A tyrosine on a strand of bacterial elongation factor P, a translation factor, is the landmark of this binding site. Nearby lie a methionine, a leucine and a second tyrosine, with acidic side chains around them. A 67-residue minibinder meets this surface with two helices. All structures and binding effects described here are inferred by computation, not observed in experiments.

Target sequence: MKVIASSLRKGNVVEKDGRLYVILSAENIHPGKGTPVTQLDMRRITDGVKVSERYRTTEQVERAFVEDREHTFLYSDGEGFHFMNPESYEQVAVPEDVIGDQAAYLQEGMAVMLSLHNGVPLAIELPQRVTLEVTETEPVTKGQTASSSYKPATLSNGVRTQVPPHITAGTRVVIMTADGSYVERAKD

Starting binder: GGGPSSRRRARKRRIQRRLARKMIRAFRRFRRRAKQASSPRAYRRLRRKYKRELKALWKKWKEVRKQ

Predicted structure:
């Protein structure tokens, strides 16, 4: 859908030369002399390349419709990661490169938010936190001080992280999906 | 962890994975048949059958999660 450049805001997606860009910032500029312009700072969705574009405020720009829909993770295979819309039962395969390193945190039944354009997945948002089991870490050493540093641990999905010194193998822990950082022991 | 709660979670995961594979196979089967549908009525019949199958599998999946 064509829209005037001055109507664009952070988070809008635009199509230019067959490529999709998410707007990181939009500013309408009225110089003391000259034509008002819209300055867009954008990120190309496919590879993350940042671009800056300047348009006359009345210039038409192609705005892409992006739909955000909750999906449930089902299973992964050689074709990718398979999700289902729990209301429509339609399924979509999301390529690993769309998910990135967070793919290690997907668990069957996990609710995620998919961003789609014409049925094509552009982005995924996992829950902020996930519970995992520690599979390997150093045993607790008697006499360790209360100020002891975090120690390395391996999680049940293979991710390595740092945990407090009292955590032992077999402990269930809450992990931030964004960076794998330890939050707390699981309360289940 | 090999305790009772860990084994129960592992069993649930195996059942849910099996159900998920059935759902994916049902979708792939529907897609193949829908491409060969000879009429809009035939396509709609295939889609209704697929949705019924998916609803049943998804219901079972949710029941396993609650256990």

Each candidate is made from, and compared with, the working design, meaning the best so far.

## Candidate 1: position 58

Binder Trp58, which rests against target Thr72, Met84 and the landmark Tyr89, changes to Gln. In the prediction, this appears to impair binding severely. No reliable bound arrangement emerges, probably because a small polar amide cannot cover this largely nonpolar patch as an indole ring does.

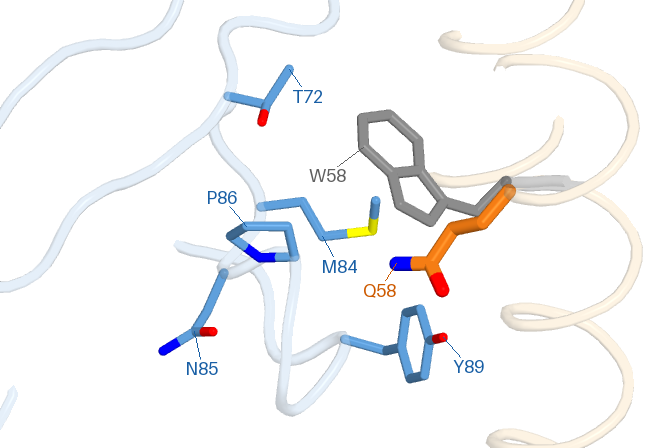
Trp58 to Gln, overlaid on the earlier pose near target Thr72, Met84 and Tyr89, with the old side chain gray, the new one orange and target residues blue. Each close-up shows one of several predicted models, with close polar atoms joined by dashes; the discussion ignores those that don't recur across predictions.

## Candidate 2: positions 27 and 65

The substitutions are Phe27 to Ala and Arg65 to Tyr. The phenylalanine lies against target Gln91, and the arginine hydrogen-bonds to the backbone of target Gly109. The takeaway for this pair is that predicted binding deteriorates. The binder cannot be placed with confidence, and losing either contact could be responsible.

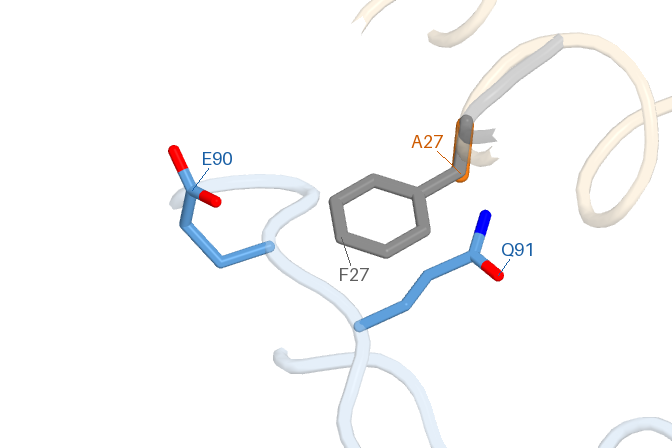
Phe27 to Ala, overlaid on the earlier pose beside target Glu90 and Gln91.

## Candidate 3: positions 27 and 51

Phe27 to Trp enlarges the ring on target Gln91, while Lys51 to Gln replaces a residue that only grazes target Ser88. With both, the modelled binder may well bind far more avidly, and it becomes the working design.

Trp27 spans target Glu90 and Gln91. Gln51 hydrogen-bonds to the backbone of target Ser88 and touches Tyr89, although binder Met23 leaves target Met84. The broader ring and the new hydrogen bond are both plausible contributors.

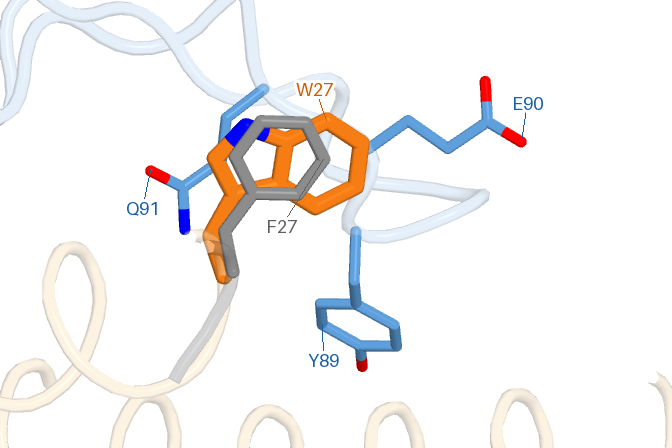
Phe27 to Trp beside target Tyr89, Glu90 and Gln91.

## Candidate 4: position 23

Binder Met23, which makes a backbone hydrogen bond with target Gln91, changes to Tyr. This appears to weaken predicted binding greatly. The complex has no dependable geometry, perhaps because a rigid, bulky ring does not fit where a flexible chain does.

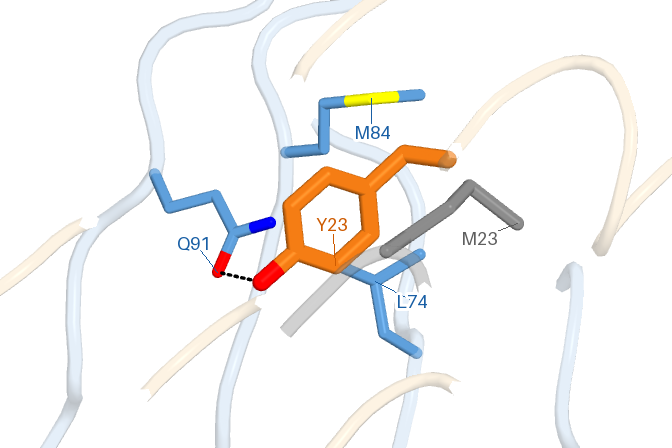
Met23 to Tyr among target Leu74, Met84 and Gln91.

## Candidate 5: positions 9, 17 and 54

This candidate combines Arg9 to Leu, Arg17 to Lys and Leu54 to Pro. Arg9 touches the like-charged target Arg172, Arg17 forms a salt bridge with target Glu108, and Leu54 contacts target Tyr89. The takeaway is a decline in computed binding.

Leu9 and Lys17 scarcely reach their partners, while Pro54 keeps its contact. Binder Tyr50 loses a hydrogen bond to target Gln91, though binder Arg47 gains a salt bridge to target Glu90. Likely costs are the lost bridge at position 17 and proline's tendency to disrupt helices.

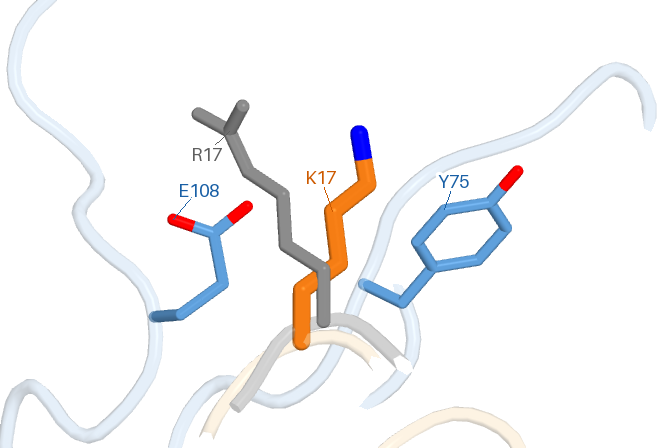
Arg17 to Lys near target Tyr75 and Glu108.

## Candidate 6: positions 17 and 28

Arg17 to His and Arg28 to Asn replace residues that form salt bridges, the first with target Glu108 and the second with target Asp77 and Glu79. With these substitutions, the prediction is that the binder may well hold less tightly. His17 touches target Tyr75 and hydrogen-bonds to Glu108, but Asn28 finds no lasting partner. Shorter, largely neutral side chains probably complement these acidic loops less well.

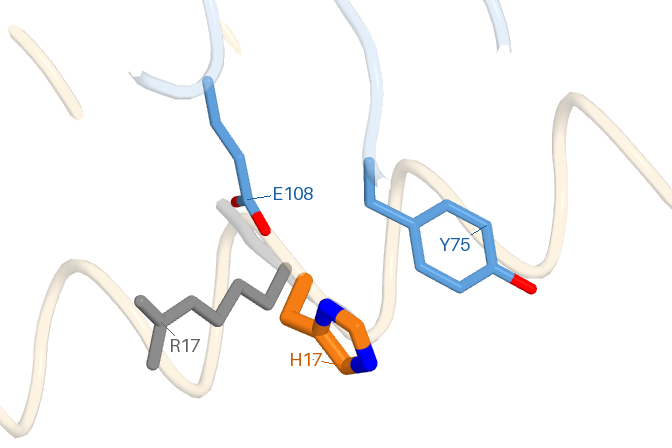
Arg17 to His near target Tyr75 and Glu108.

## Candidate 7: position 54

Leu54 to Ala trims a side chain that lies against target Tyr89. The substitution appears to improve computed binding and is carried forward.

Ala54 still touches the tyrosine, while binder Gln51 no longer does, and binder Met23 regains target Met84. Alanine favors helices, and its small size may let the surfaces settle together without the backbone strain expected of proline.

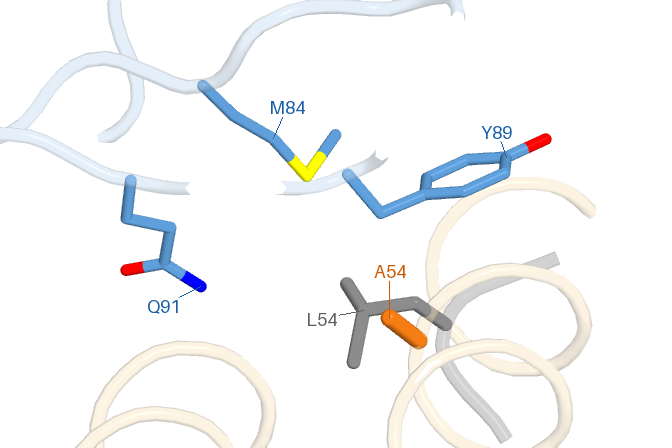
Leu54 to Ala beside target Met84, Tyr89 and Gln91.

## Candidate 8: positions 24 and 65

Ile24 to Val shortens a residue nestled against target Leu74, Tyr75 and His82. Arg65 to Met replaces one now hydrogen-bonded to the backbone of target Glu108. Here the takeaway is that predicted binding holds roughly steady, so the working design stays.

Val24 keeps the same neighbors, Met65 makes no steady contact, and binder Met23 and Trp58 pick up target Leu74 and Pro86, respectively. Either both substitutions matter little or their effects cancel.

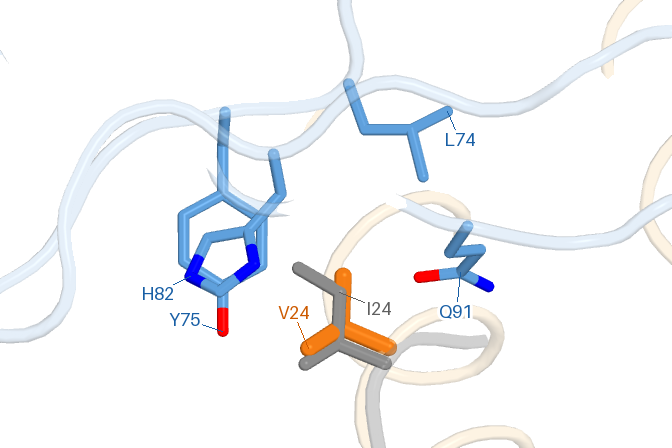
Ile24 to Val against target Leu74, Tyr75 and His82.

## Candidate 9: positions 17 and 20

Arg17 to Gly removes the side chain paired with target Glu108, and Ala20 to Lys lengthens the one on target Leu74. With this pair, the modelled binder may well bind less avidly.

Gly17 has no stable contact, and Lys20 takes over the salt bridge but leaves the leucine. Binder Arg21 and Met23 also lose packing against target Tyr75 and Met84. Relocating the charge apparently cannot offset poorer packing or a helix loosened by glycine.

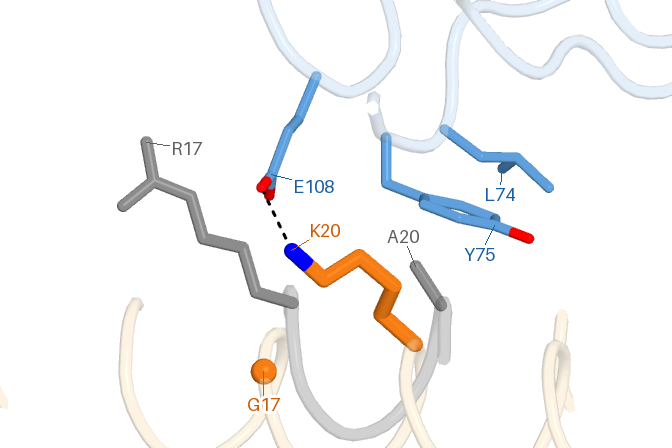
Ala20 to Lys and Arg17 to Gly near target Leu74, Tyr75 and Glu108.

## Candidate 10: positions 17, 24 and 27

The substitutions are Arg17 to Lys, Ile24 to Tyr and Trp27 to Thr. On the target, the arginine pairs with Glu108, the isoleucine meets Leu74, Tyr75 and His82, and the tryptophan covers Glu90 and Gln91. Together the changes appear to impair predicted binding.

Lys17 trades its salt bridge for contact with target Tyr75, Tyr24 shifts to target Gln91, and Thr27 merely brushes the surface. The tyrosine may be too large for the isoleucine's niche, but any of the three could contribute.

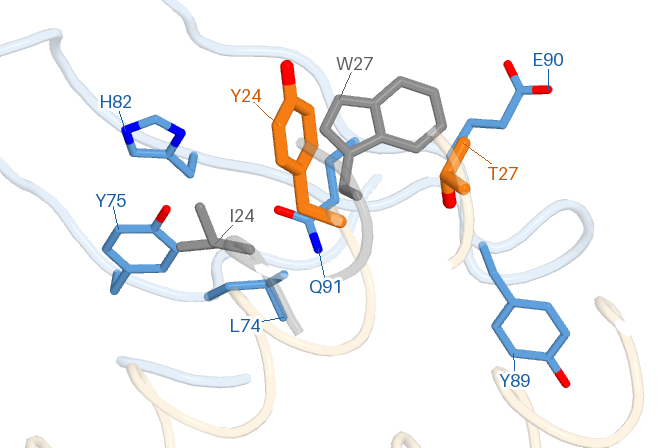
Ile24 to Tyr and Trp27 to Thr with target Leu74, Tyr75, His82, Glu90 and Gln91.

## Candidate 11: positions 58 and 61

Trp58 to Gln now accompanies Trp61 to Ser. The first ring covers target Thr72, Met84 and Tyr89, and the second target Glu108 and Gly109. The takeaway is that computed binding deteriorates sharply, with no trustworthy placement of the binder. Because Gln58 alone has a similar effect in the starting design, this reveals little about Ser61.

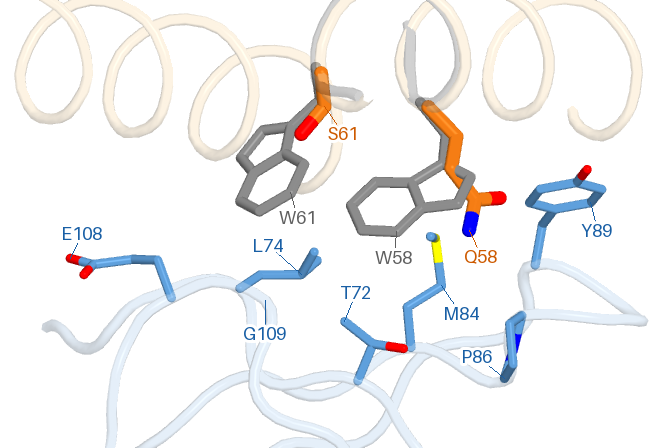
Trp58 to Gln and Trp61 to Ser, overlaid on the earlier pose near target Met84, Tyr89, Glu108 and Gly109.

## Candidate 12: positions 17, 61 and 65

Arg17 to Asp, Trp61 to Leu and Arg65 to His all surround target Glu108, where the old residues supply a salt bridge, ring packing and a hydrogen bond to the backbone, respectively. With these changes, the binder may well bind far less avidly, according to the prediction.

Asp17 puts negative charge beside the glutamate, Leu61 only skims target Leu74, and His65 lies against target Glu108 and Gly109. Charge repulsion is a likely cause, possibly compounded by loss of the large ring.

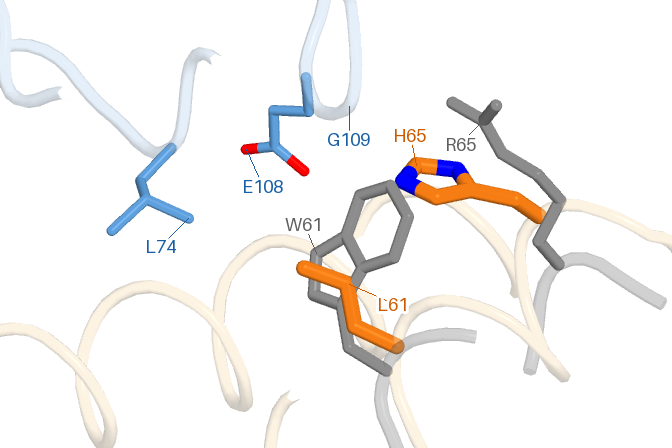
Arg65 to His and Trp61 to Leu near target Leu74, Glu108 and Gly109.

## Candidate 13: positions 23, 24 and 61

This candidate carries Met23 to Leu, Ile24 to Val and Trp61 to Tyr. On the target, the methionine contacts Met84 and Gln91, the isoleucine Leu74, Tyr75 and His82, and the tryptophan Glu108 and Gly109. The combination appears to strengthen predicted binding, and all three enter the working design.

Leu23 reaches both target Leu74 and Met84 while keeping the backbone hydrogen bond, and Val24 retains its neighbors. Tyr61 touches target Gly109 and hydrogen-bonds to its backbone. Binder Trp58 and Arg65 gain packing against target Pro86 and Gly109, respectively. Since Val24 also occurs in a neutral candidate, Leu23 and Tyr61 are the likelier contributors, though neither is tested alone.

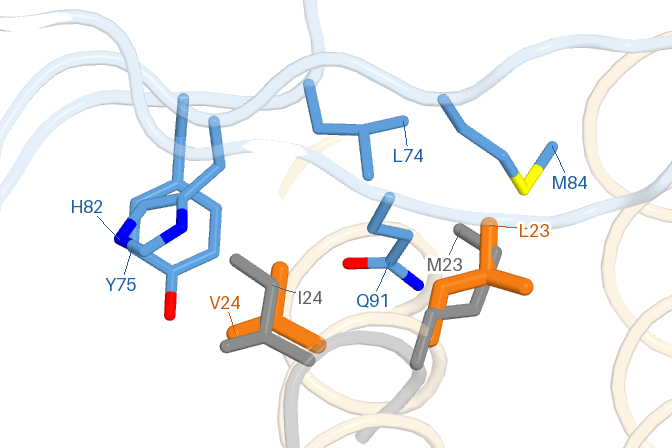
Ile24 to Val and Met23 to Leu among target Leu74, Tyr75, His82 and Met84.

## Candidate 14: positions 6 and 28

Ser6 to Arg alters a residue with no regular target partner, and Arg28 to Lys alters the one bridging target Asp77 and Glu79. The takeaway is that computed binding stays about level, and neither is kept. Lys28 preserves the bridges, suggesting that either long cation can serve. Arg6 adds a salt bridge to target Glu133 without evident benefit, perhaps because water competes for exposed charges.

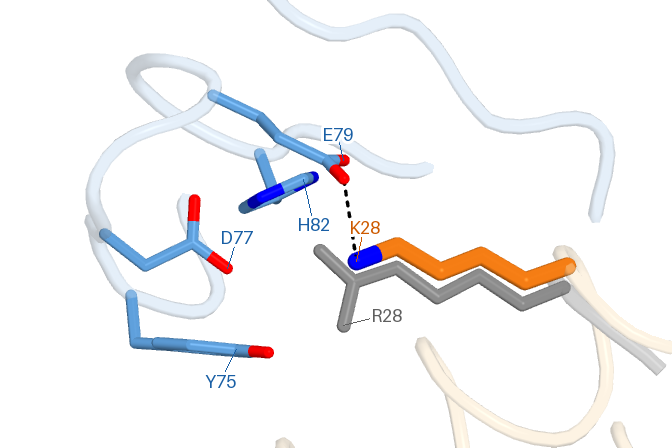
Arg28 to Lys beside target Asp77 and Glu79.

## Candidate 15: positions 20, 24 and 28

The substitutions are Ala20 to Pro, Val24 to Gln and Arg28 to Ala. On the target, the alanine touches Leu74, the valine Leu74, Tyr75 and His82, and the arginine Asp77 and Glu79. With these replacements, the modelled binder may well grip less firmly.

Pro20 shifts to target Glu108, Gln24 retains only target Tyr75, and Ala28 loses the salt bridges. Helix distortion, reduced nonpolar packing and lost charge pairing could each matter.

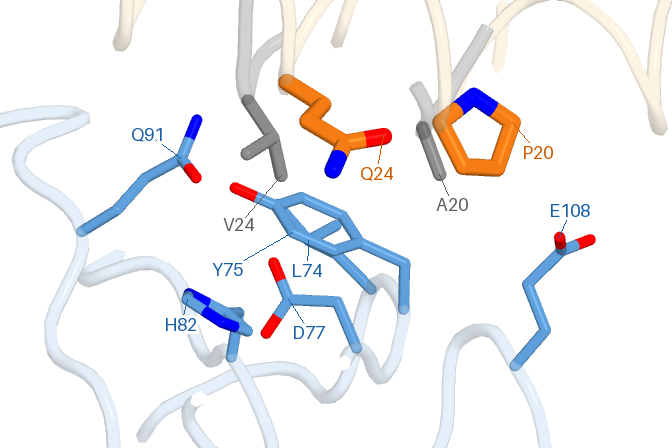
Val24 to Gln and Ala20 to Pro near target Leu74, Tyr75, His82 and Glu108.

## What the target asks of a binder

The best design is candidate 13, predicted to bind far better than the start. It carries Met23 to Leu, Ile24 to Val, Phe27 to Trp, Lys51 to Gln, Leu54 to Ala and Trp61 to Tyr.

Final binder: GGGPSSRRRARKRRIQRRLARKLVRAWRRFRRRAKQASSPRAYRRLRRKYQREAKALWKKYKEVRKQ

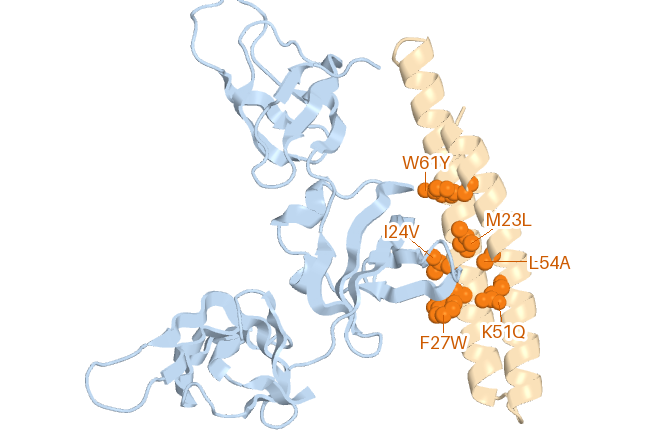
The final complex, with the target pale blue, the binder pale orange and side chains that differ from the start as orange spheres.

On the binder's second helix, the predictions favor a large ring at 58 and a small alanine at 54, both against target Tyr89. On the first, they favor aliphatic residues at 20, 23 and 24, over target Leu74, Tyr75 and Met84. Combined substitutions also support tryptophan at 27, and glutamine at 51 and tyrosine at 61 to hydrogen-bond with the target's backbone.

Around this core, the predictions favor positive charge facing the acidic loops, with arginine at binder position 17 and arginine or lysine at 28. They disfavor glutamine at 58 and tyrosine at 23 and, less certainly, an acid at 17, bulky or polar residues at 24, small residues at 27, and proline or glycine within the helices.